Biochemist: The target is endo-polygalacturonase from Diabrotica virgifera virgifera.

Target sequence: MVFNGIKCTGSHGLSFSAGSNTNDHAKYATINNITFSNCELKDGAIGIHVKTKRGTGLITNVTYDHITMTGMQKDGIYINQDYGDVGNTTRDFQITNLKVSNVEGSIHGKGARAVHIVCNDKKCANWQWSNIDISGGAKDYCNFHPTGFDC

Starting minibinder sequence: LFKQSLVIYPFTYKDKDGEVQEGQTVHIYDDLAPDVDEQIEDEKAEIGADVKRIQGVENADVSIIRIPLKTNN

Predicted starting complex, target first:
Amino acid sequence: MVFNGIKCTGSHGLSFSAGSNTNDHAKYATINNITFSNCELKDGAIGIHVKTKRGTGLITNVTYDHITMTGMQKDGIYINQDYGDVGNTTRDFQITNLKVSNVEGSIHGKGARAVHIVCNDKKCANWQWSNIDISGGAKDYCNFHPTGFDC
Amino acid sequence: LFKQSLVIYPFTYKDKDGEVQEGQTVHIYDDLAPDVDEQIEDEKAEIGADVKRIQGVENADVSIIRIPLKTNN
Repeated sequence: MVFNGIKCTGSHGLSFSAGSNTNDHAKYATINNITFSNCELKDGAIGIHVKTKRGTGLITNVTYDHITMTGMQKDGIYINQDYGDVGNTTRDFQITNLKVSNVEGSIHGKGARAVHIVCNDKKCANWQWSNIDISGGAKDYCNFHPTGFDC
Repeated sequence: LFKQSLVIYPFTYKDKDGEVQEGQTVHIYDDLAPDVDEQIEDEKAEIGADVKRIQGVENADVSIIRIPLKTNN
């Protein structure tokens, strides 16, 4: 499924949510084969936000390609396998085959990070990232390192 | 089995000049999560709060358009 030419403002531009806030028994939760291409994100909080919560499952074959973002007040790209901060990690979801290419723009919130990755290296695999140029903010944070992106 | 939804959150607010402005956010949700309907509603509220804070306005109207995505299970 390809979503081309989406324009977002205001909040979390292009987002994914997987798992449950309250139920550890969310099984067979799979997000697969989603592409966002040629999208513009303006005047928001977080441009690209991938969130996983309680339960088990898979996010795979997700592509962000040719994305521009400006005026982000928080992170540019935030991959957060521990969303919701419910005490125990939600790091049982797998996030595989995440492609991010040709992303450019700026963020301007103090403490904001152009790239912010919180992912368990036992559950995150085969991320192919290239040509990421987001200016502003604090130093990137990555506890898992995509191929083709230095953080 | 893949069960996923595209959710579009269109919103409007009045800017400082009284002009109506429009925007949107786009989310993919996991339909197998037992509380996904509640998550969608909670995110609507968070988007409203974000729009008000970012734009410096007192009110924002946020809507929900949910489109189930077909899968080749």

Structural biologist: All the structures and binding effects discussed here come from computation, not measurement.

Biochemist: The first mutant changes L to K at position 6, in the binder's first strand, where leucine rests against the target's F3. What happens?

Structural biologist: The edit is predicted to be harmless, and the starting design remains the current lead. Lysine also lies against that phenylalanine, so its long hydrocarbon stem can probably stand in for leucine.

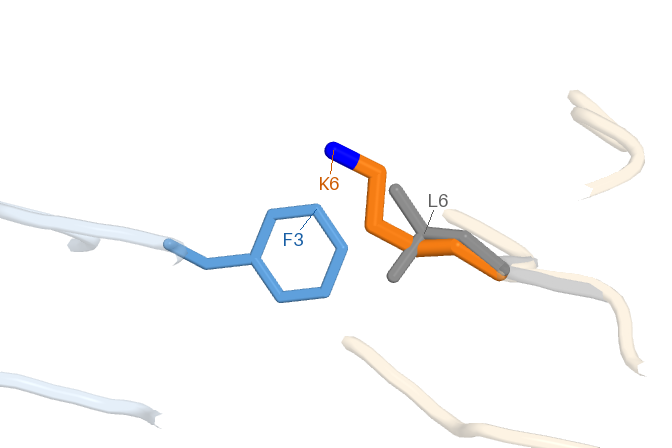
L to K at position 6 beside the target's F3, with the old side chain gray, the new one orange and target residues blue. Only one of the repeated predictions is pictured each time, with dashes for its possible hydrogen bonds; some don't hold up in repeat predictions, and the text doesn't count them.

Biochemist: The binder's loop residue L69 also touches the target's F3. What about L to I at position 69?

Structural biologist: Predicted affinity is essentially unchanged, so leucine stays. Isoleucine keeps that contact and reaches the target's M1 too, but the two similarly greasy side chains seem interchangeable here.

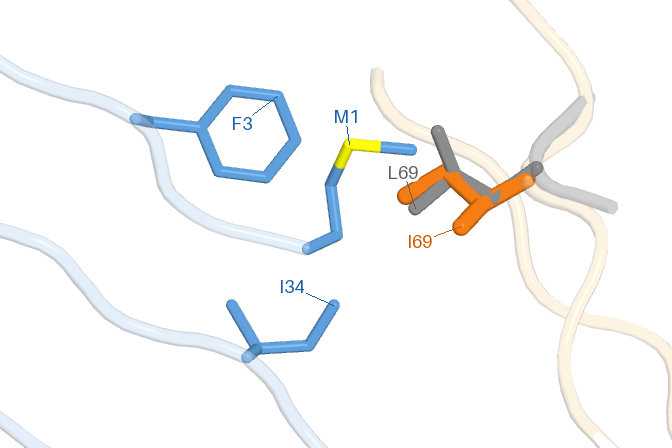
L to I at position 69, with the target's M1, F3 and I34.

Biochemist: Next is D to Y at position 30, in the second strand. The aspartate pairs backbone to backbone with the target's S17, hydrogen-bonds to the G19 backbone and touches A18 and A29.

Structural biologist: This mutant is predicted to bind worse and is dropped. Tyrosine contacts the target's A18, A29 and I31, but the hydrogen bonds to S17 and G19 disappear. The bulky ring probably disturbs the strand pairing, and extra hydrophobic contact doesn't compensate.

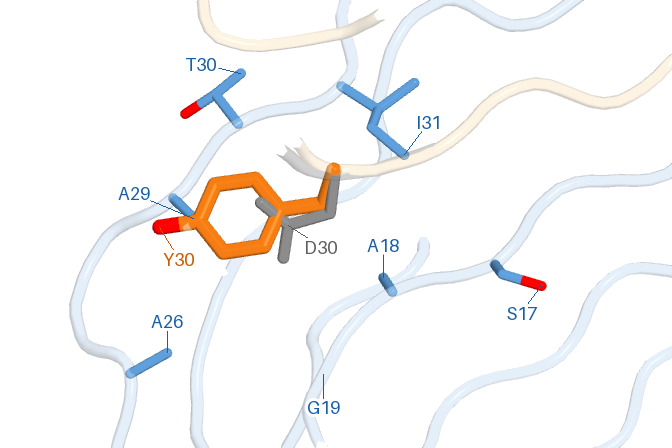
D to Y at position 30, with target residues including S17, A18, G19, A29 and I31.

Biochemist: In the first strand, the binder's F11 lies over the target's T9 and G10. How does F to L at position 11 fare?

Structural biologist: It ranks level with the current lead and isn't adopted. Leucine only grazes the target's T9 and S11, which suggests that the ring's contact with this loop contributes little.

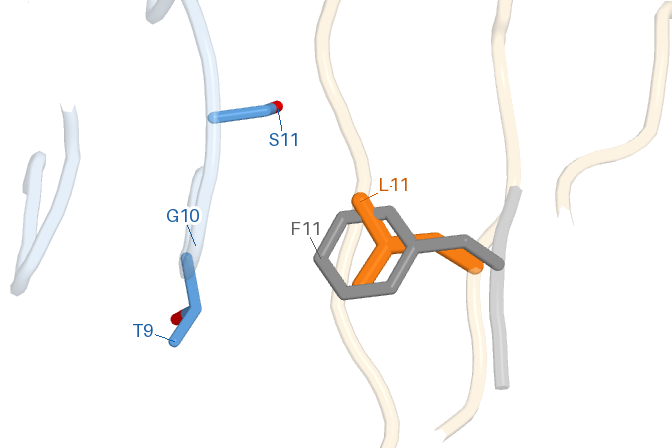
F to L at position 11, with the target's T9, G10 and S11.

Biochemist: And F to Y at position 2? That loop phenylalanine sits against the target's T30 and N32.

Structural biologist: Predicted binding hardly moves, so phenylalanine stays. Tyrosine meets the same residues, and its hydroxyl finds no evident partner on the target.

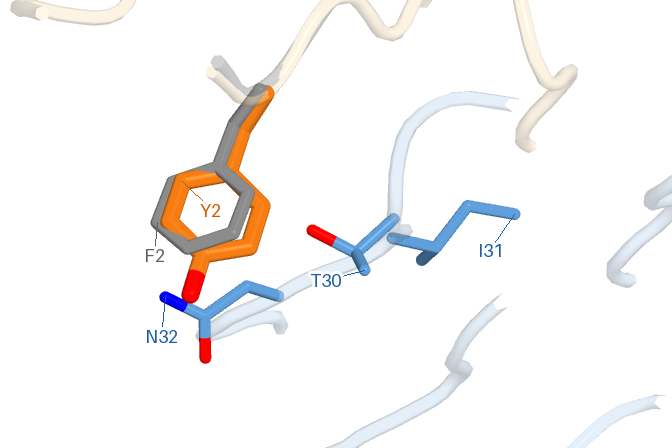
F to Y at position 2, with the target's T30, I31 and N32.

Biochemist: On the binder's helix, R53 hydrogen-bonds to the target's Q73 but sits near the positive charge of K74. What does R to M at position 53 do?

Structural biologist: It is predicted to be harmless, and the current lead stands. Methionine makes no lasting contact with the target. Losing the hydrogen bond may be offset by relieving the repulsion, or neither may matter much.

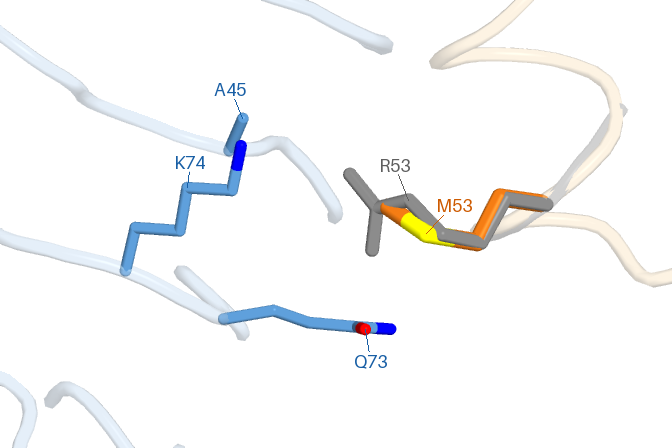
R to M at position 53, with the target's A45, Q73 and K74.

Biochemist: Nearby on the helix, the binder's Q55 only brushes the target's D43. What about Q to K at position 55?

Structural biologist: That edit is predicted to strengthen binding, and the mutant becomes the current lead. Lysine lies against the target's T9 and hydrogen-bonds to it. Its longer reach may help secure the helix to that loop, although a new contact alone doesn't establish the cause.

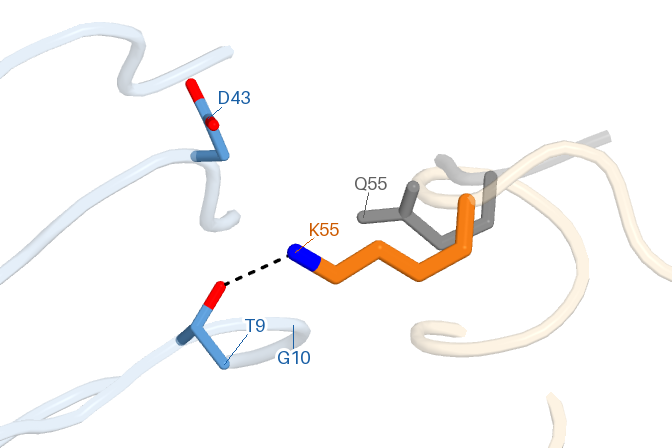
Q to K at position 55, with the target's T9, G10 and D43.

Biochemist: With K55 in the binder, we try H to D at position 27. This second-strand histidine leans on the target's S15.

Structural biologist: The ranking is about the same, so histidine stays. Aspartate keeps that contact, hydrogen-bonds to the target's F16 backbone and S17, and forms a salt bridge with K51. The cost of stripping water from a carboxylate may cancel what those bonds offer.

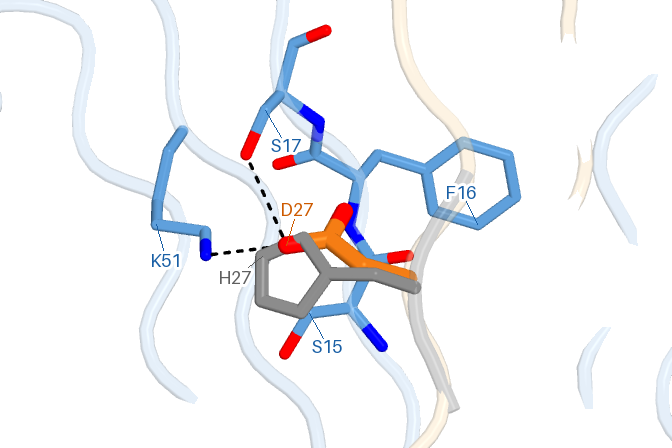
H to D at position 27, with the target's S15, F16, S17 and K51.

Biochemist: Now Q to L at position 4, in the first strand. Glutamine touches the target's I31 and I34 and hydrogen-bonds to the backbone of N32.

Structural biologist: Predicted affinity is far lower, and the edit is discarded. Leucine retains only the contact with the target's I31, and the binder's V26 and I28 lose some hydrophobic packing too. The amide probably anchors this edge of the interface through a backbone hydrogen bond that leucine's side chain cannot make.

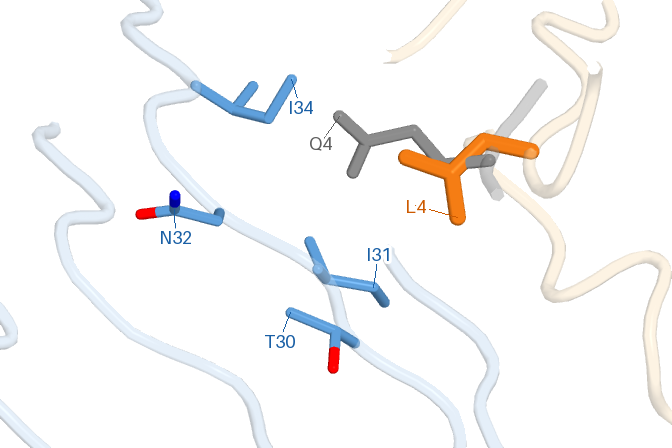
Q to L at position 4, with the target's T30, I31, N32 and I34.

Biochemist: Back to the helix arginine that bonds to the target's Q73 near K74. How about R to G at position 53?

Structural biologist: This one ranks lower, so arginine stays. Glycine has no stable contact with the target, and the binder's K55 no longer rests against the target's T9. Methionine also gives up the Q73 bond and is tolerated, so the likelier problem is glycine's tendency to loosen a helix.

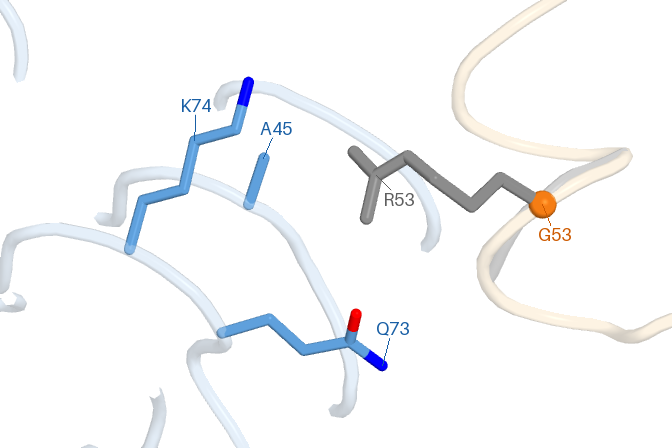
R to G at position 53, with the target's A45, Q73 and K74.

Biochemist: The binder's Y29, in the second strand, covers the target's S17. What follows from Y to F at position 29?

Structural biologist: The mutant is predicted to bind about as well, and the current lead is retained. Phenylalanine covers the same serine, so the hydroxyl looks dispensable.

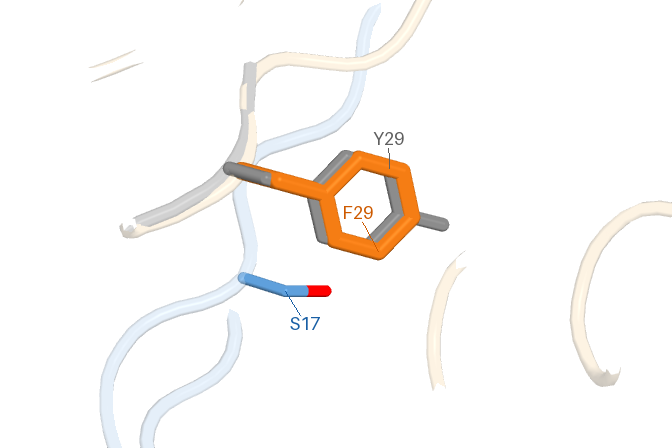
Y to F at position 29, with the target's S17.

Biochemist: In the same strand, the binder's G23 makes only glancing contact with the target's T9. What about G to N at position 23?

Structural biologist: It is predicted to be very harmful, and glycine stays. Asparagine presses against that threonine, while the binder's T25 loses contact with the target's H12. There may be too little room for a side chain, or the strand may need a backbone shape that glycine adopts easily. The contacts alone don't explain so large a drop.

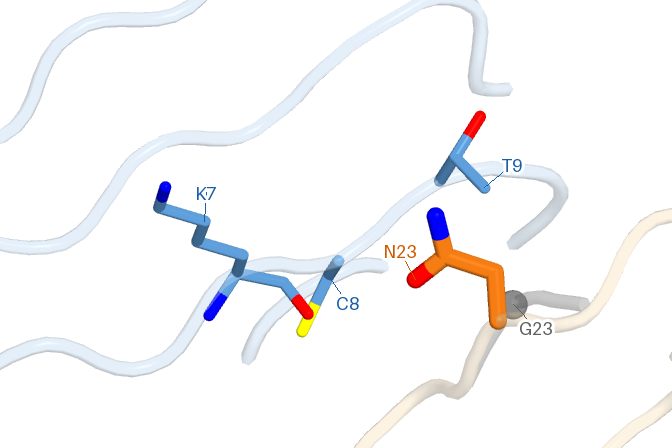
G to N at position 23, with the target's K7, C8 and T9.

Biochemist: Then comes K to T at position 3. This loop lysine scarcely reaches the target's T30.

Structural biologist: The mutant ranks higher and takes over as the current lead. Threonine hydrogen-bonds to the backbone of the target's T30, and the binder's T71 now touches that residue too. A short polar side chain plausibly holds this spot more steadily than a long, mobile lysine.

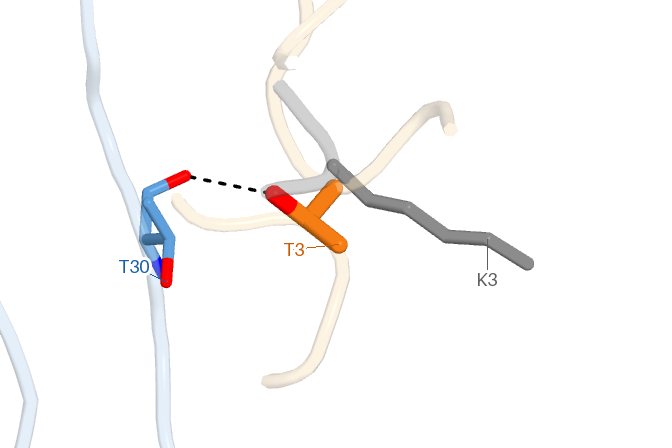
K to T at position 3, with the target's T30.

Biochemist: The binder now carries T3 and K55. Its helix residue Q39 hydrogen-bonds to the target's G19 backbone and to K53, which it also lies against. What does Q to W at position 39 do?

Structural biologist: Predicted affinity is higher, making this the current lead. Tryptophan gives up those hydrogen bonds but spreads across the target's S17, A18, K51, K53 and Y83. Lysine stems and a tyrosine ring make good surroundings for a broad aromatic group, so better surface burial is the likely reason.

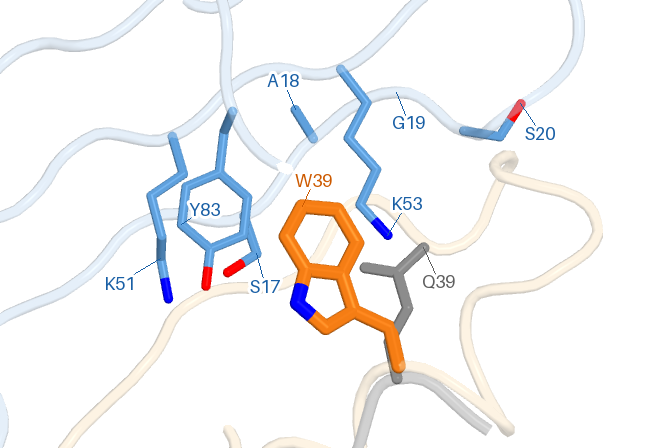
Q to W at position 39, with target residues including S17, A18, K51, K53 and Y83.

Biochemist: With W39 also in the binder, we reverse a charge: K to E at position 55. The lysine touches and hydrogen-bonds to the target's T9.

Structural biologist: The reversal is predicted to be harmless, though lysine is kept. Glutamate loses the T9 contacts and only skims the target's D43. Elsewhere, the binder's E43 and E46 gain hydrogen bonds to the target's H12 and Y83, which may compensate. In this design, neither the positive charge nor its bond to T9 seems essential, so the reason for lysine's earlier gain remains uncertain.

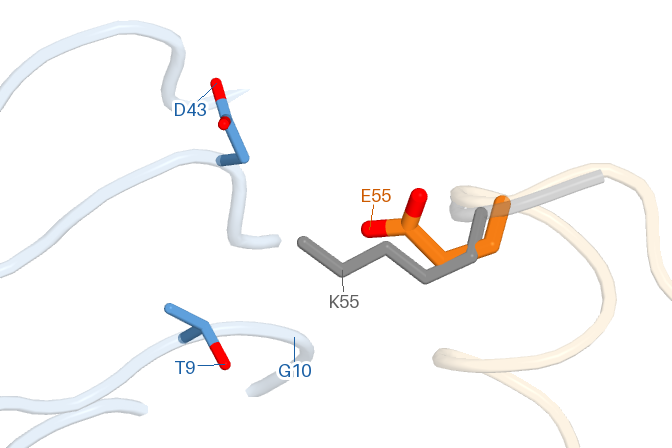
K to E at position 55, with the target's T9, G10 and D43.

Biochemist: What about H to S at position 27, replacing the histidine that leans on the target's S15?

Structural biologist: Predicted binding is much the same, and the current lead holds. Serine hydrogen-bonds to the target's S15 instead. Together with the aspartate result, this suggests the position accepts quite different polar side chains.

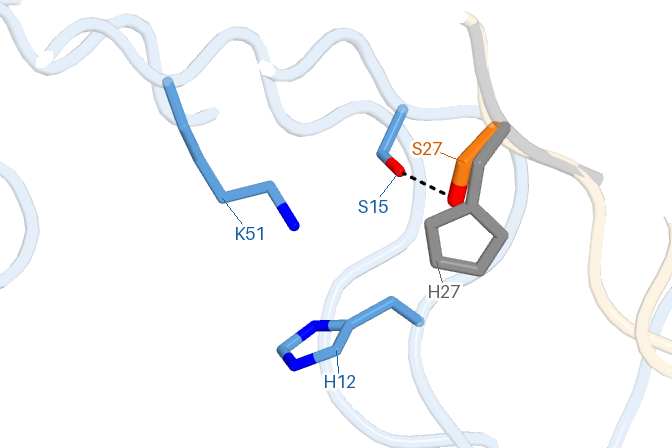
H to S at position 27, with the target's H12, S15 and K51.

Biochemist: Consider Q to I at position 24, in the second strand. Glutamine hydrogen-bonds to the backbone of the target's K7, while its own backbone pairs with T9.

Structural biologist: The edit is predicted to weaken binding and isn't kept. Isoleucine preserves the pairing and touches the target's C8, but loses the bond to K7. The binder's L1 and T3 also lose some contacts. As at position 4, hydrophobic contact seems a poor substitute for an amide bonded to the target's backbone.

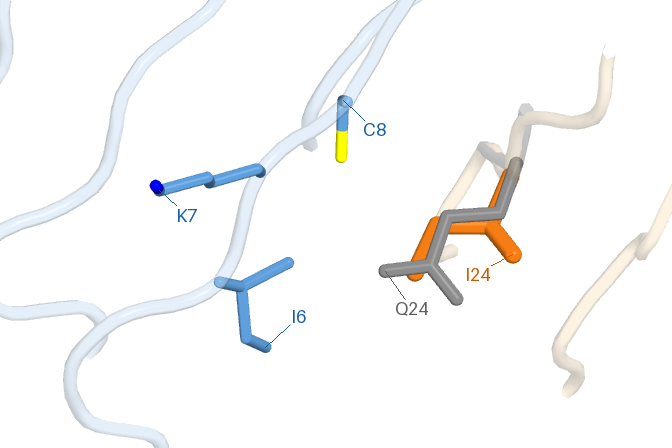
Q to I at position 24, with the target's I6, K7 and C8.

Biochemist: Which design comes out best overall?

Structural biologist: The one combining K to T at position 3, Q to W at position 39 and Q to K at position 55. It ranks far higher than the starting design, and its interface is predicted with confidence.

Final sequence: LFTQSLVIYPFTYKDKDGEVQEGQTVHIYDDLAPDVDEWIEDEKAEIGADVKRIKGVENADVSIIRIPLKTNN

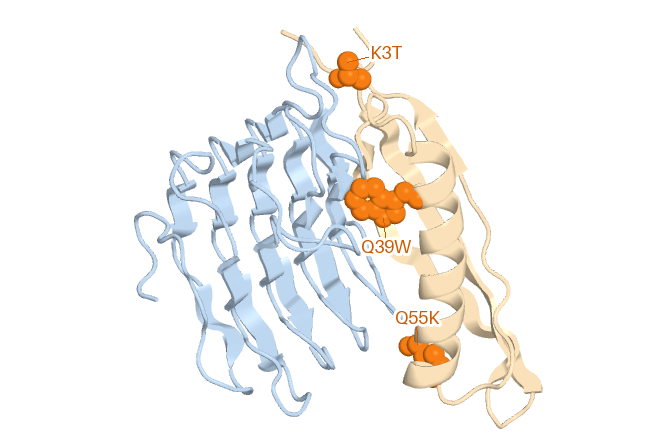
The whole final complex, with the target pale blue, the binder pale orange and the side chains that differ from the start as orange spheres.

Biochemist: So what does this target want from a binder?

Structural biologist: The predictions favor a strand that pairs with the target's backbone at T9, G13, S15 and S17, using binder positions 24, 26, 28 and 30. The binder's hydrophobic V26 and I28 cover the target's I6, C8, F16, I31, I34 and F36, although neither position is varied here.

Around that core, they favor polar side chains that bond to the target's backbone: threonine at binder position 3, glutamine at 4 and 24, and aspartate at 30. On the helix, they favor tryptophan at 39, against the target's K51, K53 and Y83. Lysine at 55 ranks above glutamine, though glutamate does about as well as lysine. Binder positions 2, 6, 11, 27, 29 and 69 tolerate the replacements tried, with no predicted gain.

The predictions argue against trading those backbone hydrogen bonds for hydrophobic bulk at binder positions 4, 24 or 30, replacing glycine 23 with a larger residue such as asparagine, or putting glycine into the helix at 53.